User: How can a small protein grip a site where an exposed tryptophan and other nonpolar groups sit among charged side chains and loop backbone? The target is a TlpA family protein disulfide reductase from a Geodermatophilaceae bacterium.

Target: MRGALLVLGVLLAVQGCATSSQTEAAPPSESPAAVDLRMDACPAADGPAGDGDVLPELSFPCLAGSGDLTLGTAPGVPTVLNLWAPWCEPCRDELPLFDQLHTEAGEVVGVLGLVEKDTLASSLSYVSDAGLTFPSALDETGELLEDQGINGLPVTFFLRADGSIAHREIGPIHSYEELRGLVAQHLGVTVP

Starting minibinder: GERLEFTEEELRVAMIVLSDPYLMRYLSPAEREVGRALAEYLKEEYGLDAEEYKAETYLLMSLEERIRRFREILRRFVEWAAE

Predicted structure:
């Protein structure tokens, strides 16, 4: 009952504040995200995808630079594609593992992110604050999720050099050892 | 009998927002105070502890829709508590 009384008083104040021009869904800080991101630009495709189980031919604007990430193409190197979002805590928890993979092994395994169902402004703000270095693009409406029948995040695609899907990992990866193991198992790349 | 009833989806929305400091920052200070009271209610009546809650995956729902649904849960909670 004590908490209920406080809740009544607080909610009435919130209703009054809710009619203001403040953006209630926005982060508390509206400071402009640094346009100068630490994130690498998306790589160019090496060519059309091979045959078999491939991602759809979709294009998404990269967060860094002015180019697009085009799916359904051959990356030319074994590649990890991580589907994530700033609003997704288990996604945020695993991002450092992908950033580490990019930093330590980016010459032998590509690392890409695809932000799902968020806005450009929120995505840029998060990437800037977190200092992520692996390239990511934005799927603002969740077009890939719909195509793949994905109902939750995170999801990680393991792509062969020709763009065919070797594996789909549903749910978070919990350690760098686990991530390295999946890369070795599904893409044949040993990460030291 | 007299407790406020939530669907499983409502409980999942509430627990995700209450357990996630990132999502809580989209709420006003007044809404966060109501949220803390709701967190205590869910702990006491449902045995659900927002400080220990950790979802393996987040349901696909836009950020705007998630916050709107959470606000509706807050309104229902306050209306129930006023009775």
């Amino acid at each position: 009952m004590r908490g209920a009384l406080l809740v009544l008083g607080v909610l009435l104040a919130v209703q009054g504040c809710a009619t203001s021009s403040q953006t209630e869904a926005a982060p508390p800080s509206e400071s402009p995200a640094a346009v100068d991101l630490r994130m690498d630009a998306c790589p160019a495709a090496d060519g059309p995808a091979g045959d078999g189980d491939v991602l759809p031919e979709l294009s998404f604007p990269c967060l860094a630079g002015s180019g697009d990430l085009t799916l359904g193409t051959a990356p030319g190197v074994p590649t990890v594609l991580n589907l994530w979002a700033p609003w997704c805590e288990p996604c945020r928890d695993e991002l450092p593992l992908f950033d580490q993979l990019h930093t330590e092994a980016g010459e032998v395994v590509g690392v890409l992110g695809l932000v799902e169902k968020d806005t450009l402004a929120s995505s840029l703000s998060y990437v800037s604050d977190a200092g992520l270095t692996f390239p990511s693009a934005l799927d603002e409406t969740g077009e890939l999720l719909e195509d793949q029948g994905i109902n939750g995040l995170p999801v990680t695609f393991f792509l062969r050099a020709d763009g065919s899907i070797a594996h789909r990992e549903i749910g978070p990866i919990h350690s760098y050892e686990e991530l390295r193991g999946l890369v070795a198992q599904h893409l044949g790349v040993t990460v030291p | 009998g007299e407790r406020l009833e939530f669907t499983e989806e409502e409980l999942r929305v509430a627990m995700i927002v209450l357990s996630d400091p990132y999502l809580m920052r989209y709420l006003s200070p007044a809404e966060r105070e109501v949220g803390r009271a709701l967190a205590e209610y869910l702990k006491e009546e449902y045995g659900l502890d927002a400080e220990e809650y950790k979802a393996e995956t987040y349901l696909l729902m836009s950020l705007e829709e998630r916050i709107r649904r959470f606000r509706e849960i807050l309104r229902r909670f306050v209306e129930w508590a006023a009775e």

Reply: It has to cover nonpolar surface while leaving polar groups a partner or access to water. The structures and binding effects here are computed, not measured, and may be mistaken. Each mutant is compared with the parent, the best binder so far.

User: Is this binder improved by Y26→W + E56→T?

Reply: It appears not; predicted binding worsens. Binder Y26, in helix 2, has no lasting target contact, while loop residue E56 grazes the target around P90 and L153. The mutant cannot be placed reliably, and neither substitution can be blamed alone.

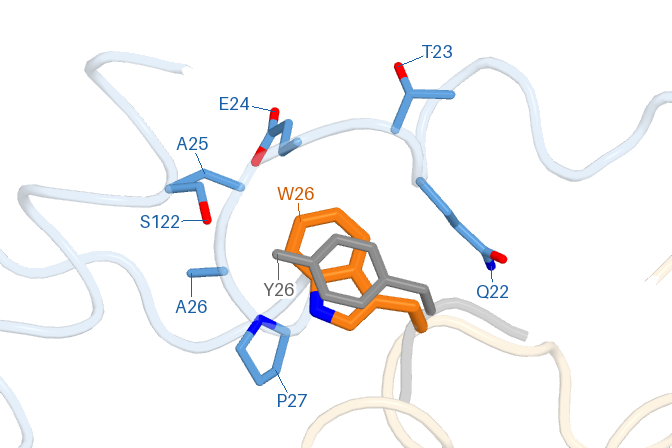
Y26→W near target residues Q22 to P27 and S122, with the old side chain gray, the new one orange and the target blue. Here and below, any dashes link polar atoms that lie close in one sampled model; only those that persist from model to model count as bonds in the text.

User: After Y22→F, how well does it bind?

Reply: Less well, by prediction. Binder Y22, in helix 2, rests against target P86, W87 and R92. Phenylalanine lacks only the hydroxyl, which may suit this partly polar patch, but the mutant's placement is too uncertain to tell.

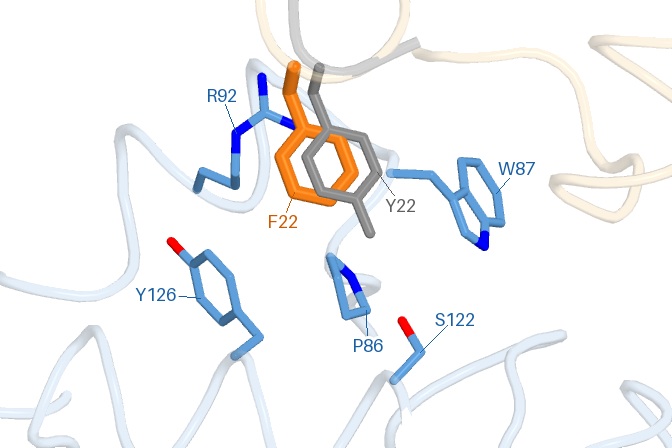
Y22→F with target P86, W87 and R92.

User: Should I prioritize A37→Y?

Reply: No particular reason; predicted binding is about the same. Alanine in helix 3 makes no regular contact, and tyrosine reaches target L6 without evident benefit.

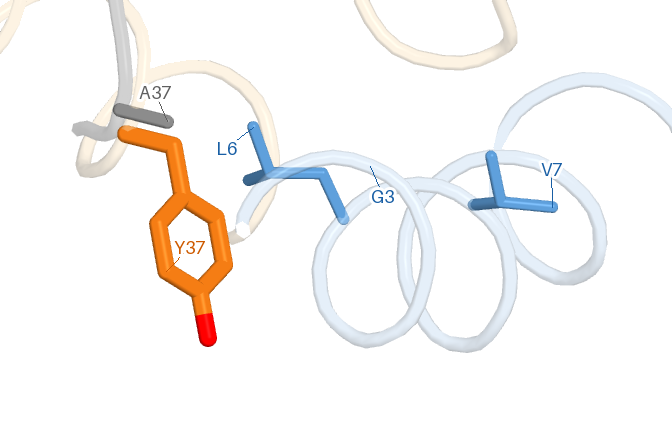
A37→Y with target G3, L6 and V7.

User: Evaluate Y22→E + F77→I: better, worse or equivalent?

Reply: A worse binder is predicted, with no dependable docking. Glutamate removes the ring lying against target P86, W87 and R92. Binder F77, in helix 4, has no stable target contact, but replacing it could affect the fold, so either substitution may contribute.

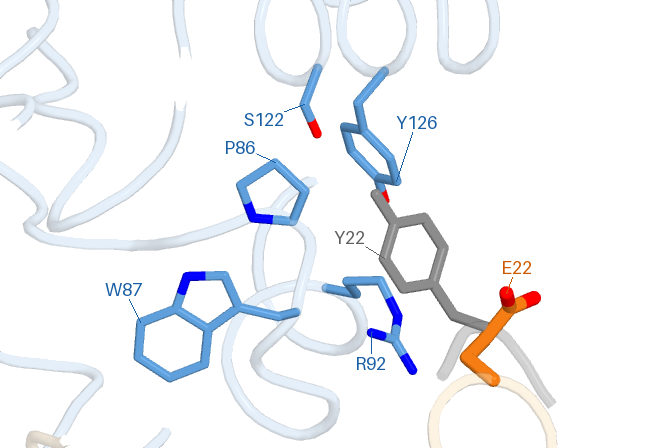
Y22→E with target P86, W87 and R92.

User: Any binding penalty from E33→W?

Reply: None predicted, and no bonus either. Neither side chain at this helix 3 position holds the target. The binder shifts and its R66 settles against target W87, with no net gain.

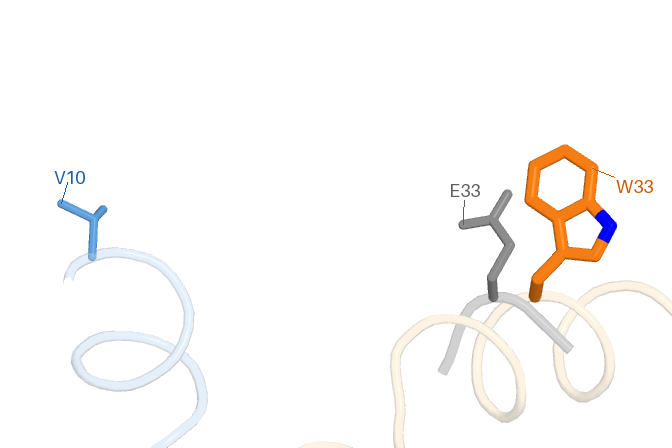
E33→W with target V10.

User: Tag E33→F as better, worse or tie.

Reply: A predicted tie. Like glutamate and tryptophan, phenylalanine finds no consistent partner here.

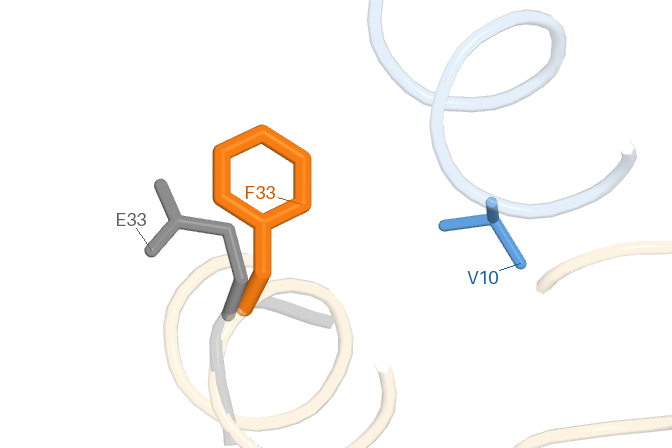
E33→F with target V10.

User: Is the binder improved by R66→Y?

Reply: It appears so in the predictions, and this mutant becomes the parent. Arginine in helix 4 only brushes target W87, whereas tyrosine lies against it. A flat ring probably covers the indole better than a flexible, charged chain does.

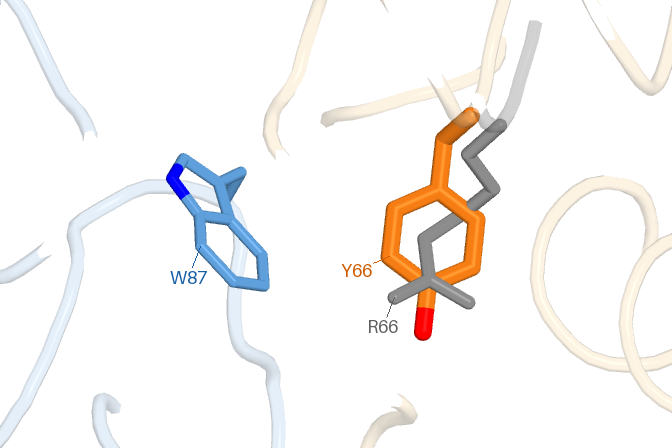
R66→Y with target W87.

User: After Y66→A, how well does it bind?

Reply: Far less well, by prediction, and no reliable arrangement emerges. Alanine removes the ring that meets target W87, and a methyl group is presumably too short to replace it.

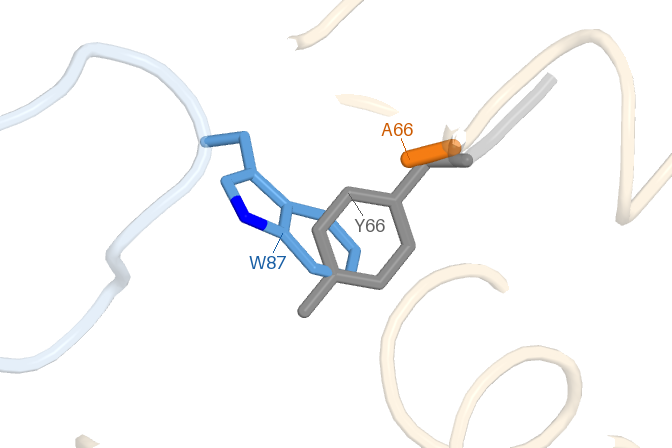
Y66→A with target W87.

User: Should I prioritize Y58→R?

Reply: No, deprioritize it; predicted binding falls sharply. Binder loop residue Y58 nestles against target W87, C88, E89 and P90, while its backbone hydrogen-bonds to that of target L153. The mutant's placement is uncertain, suggesting that a positive charge cannot replace the ring, even beside a glutamate.

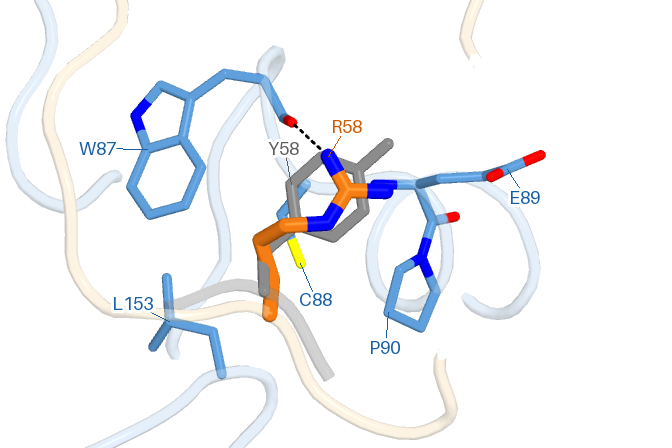
Y58→R with target W87, C88, E89, P90 and L153.

User: Evaluate Y26→T + V78→S.

Reply: A worse binder is expected. Neither position, in helices 2 and 4, engages the target steadily before or after, so contacts do not explain it.

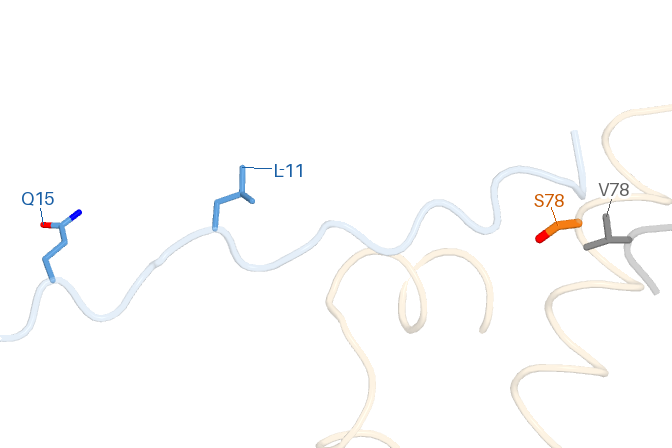
V78→S with target L11 and Q15.

User: Any penalty from L59→M + L74→A?

Reply: None; it is a predicted bonus, and both substitutions enter the parent. In the binder's loop, L59 skims target W87 and N151, and methionine also skims G152. Position 74, in helix 4, stays out of regular contact. These small differences do not reveal which substitution helps.

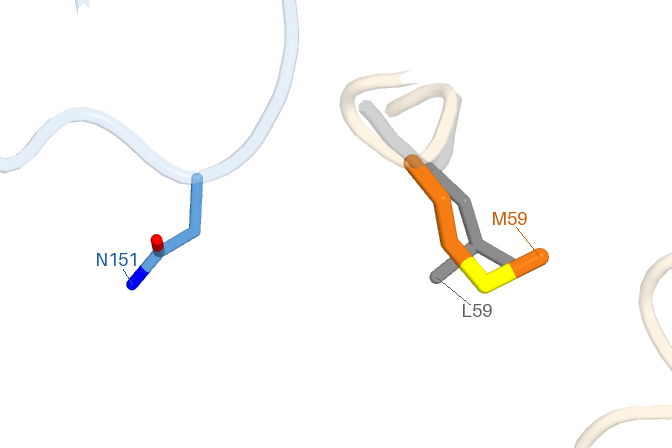
L59→M with target N151.

User: Tag L63→A as better, worse or tie.

Reply: Far worse, as modelled. Leucine in helix 4 presses on target W87. Alanine still meets that ring but probably covers much less of it.

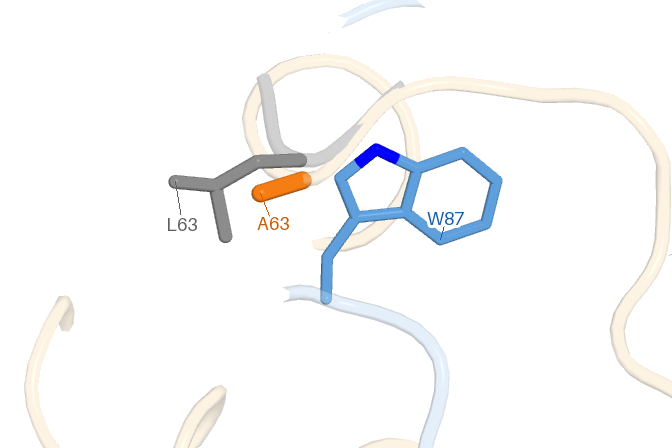
L63→A with target W87.

User: Is the binder improved by Y58→E?

Reply: It appears not; predicted binding worsens greatly. Glutamate keeps contact with target C88 and P90 and the backbone bond to L153, but loses the packing against W87 and E89. Binder L60 also loses its backbone hydrogen bond to target N151. A new contact between binder A30 and target A13 does not compensate.

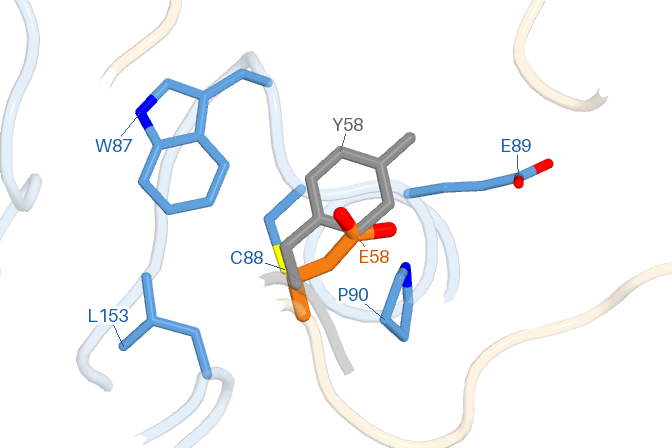
Y58→E with target W87, C88, E89, P90 and L153.

User: After L63→H, how well does it bind?

Reply: Much more weakly, according to the prediction. Histidine only grazes target W87, where leucine fits snugly, although binder L60 gains contact with target L153. The polar ring seems a poor replacement for hydrocarbon.

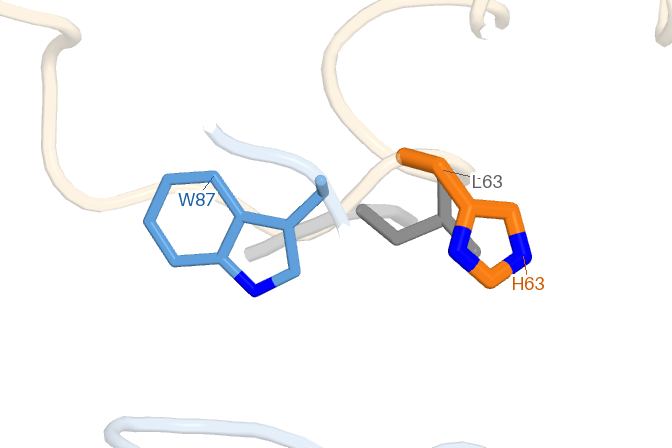
L63→H with target W87.

User: Should I prioritize L63→M + V78→R?

Reply: No; expected binding drops steeply. Methionine still lies against target W87, and binder position 78 has no firm contact either way. Leucine's branched shape may matter, consistent with the alanine and histidine mutants, but the arginine could share the blame.

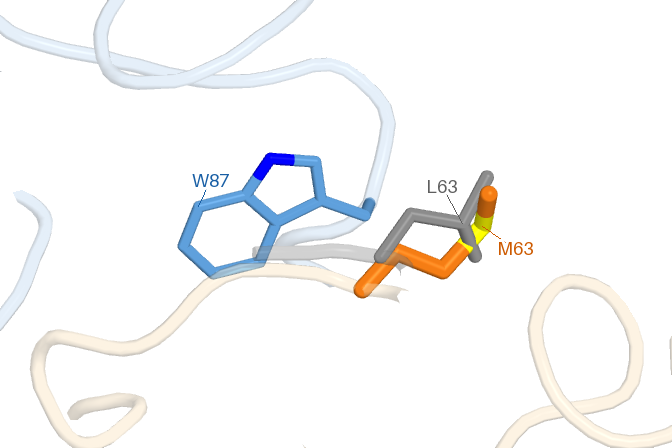
L63→M with target W87.

User: Evaluate S28→E.

Reply: Equivalent, as computed. Neither side chain at this loop position keeps hold of the target, so the added charge seems to matter little.

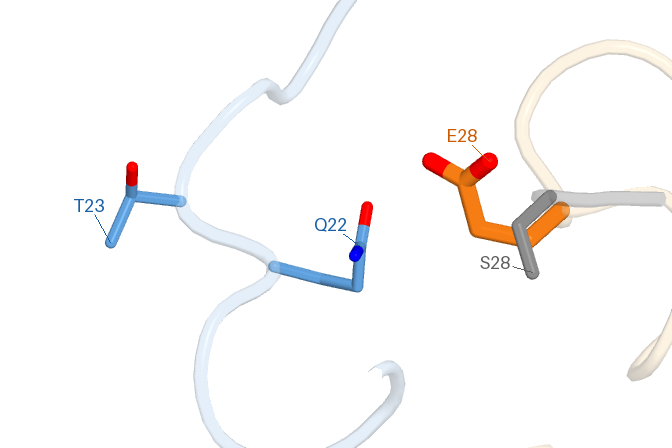
S28→E with target Q22 and T23.

User: Any penalty from L60→V?

Reply: None; a bonus is predicted, and this mutant becomes the parent. Leucine in the binder's loop contacts target K117, L145 and N151. Valine trades target K117 for G152, keeping the other contacts and the backbone hydrogen bond to N151. The shorter side chain may fit closer to the target's loop.

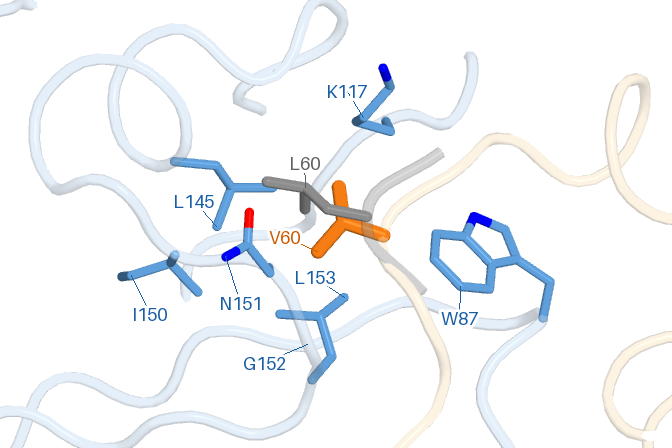
L60→V with target K117, L145, N151 and G152.

User: Tag Y58→E on this parent: better, worse or tie?

Reply: Far worse, by prediction. Glutamate retains target C88, P90 and the backbone bond to L153, and adds a hydrogen bond to the backbone of target E89. However, it sits near that residue's negative charge and gives up target W87. Losing the aromatic ring is the likeliest common cause across the arginine and glutamate mutants.

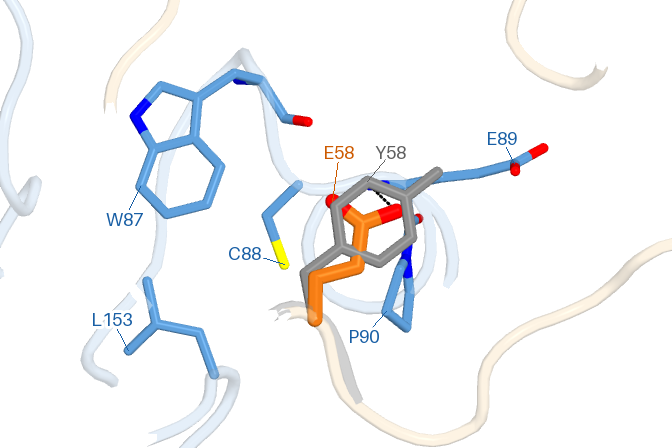
Y58→E with target W87, C88, E89, P90 and L153.

User: Which design is best overall?

Reply: The one carrying L59→M + L60→V + R66→Y + L74→A. It is predicted to bind far better than the start, with a confidently modelled interface.

Its sequence: GERLEFTEEELRVAMIVLSDPYLMRYLSPAEREVGRALAEYLKEEYGLDAEEYKAETYMVMSLEEYIRRFREIARRFVEWAAE

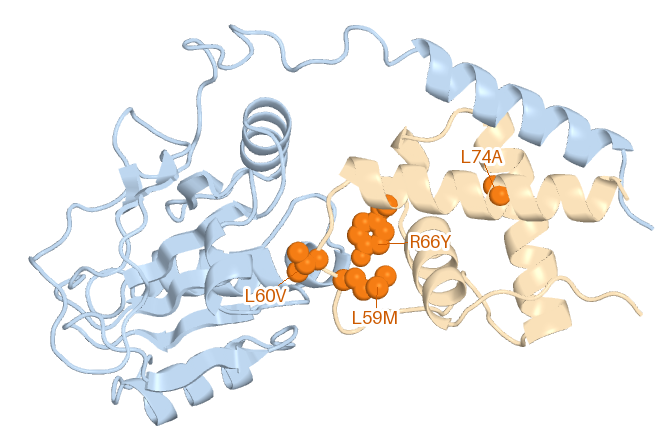
The final complex, with the target pale blue, the binder pale orange and side chains that differ from the start as orange spheres.

User: What does this target want from a binder?

Reply: The predictions favor surrounding target W87 with binder tyrosines at 22, 58 and 66 and leucine at 63. They also favor compact, nonpolar valine at 60, in a loop whose backbone hydrogen-bonds to target N151 and L153. Binder M59 and A74 are supported only as a pair.

In the final model, binder L23 also meets target W87, while binder D20 forms a salt bridge with target R92, and binder K54 with target E89 and D93. No mutant tests those positions.

The predictions argue against replacing the ring at 58 with a charged side chain, shrinking 63 or 66, making 63 polar, or removing the hydroxyl at 22. Aromatic bulk at 33 or 37 brings no predicted gain.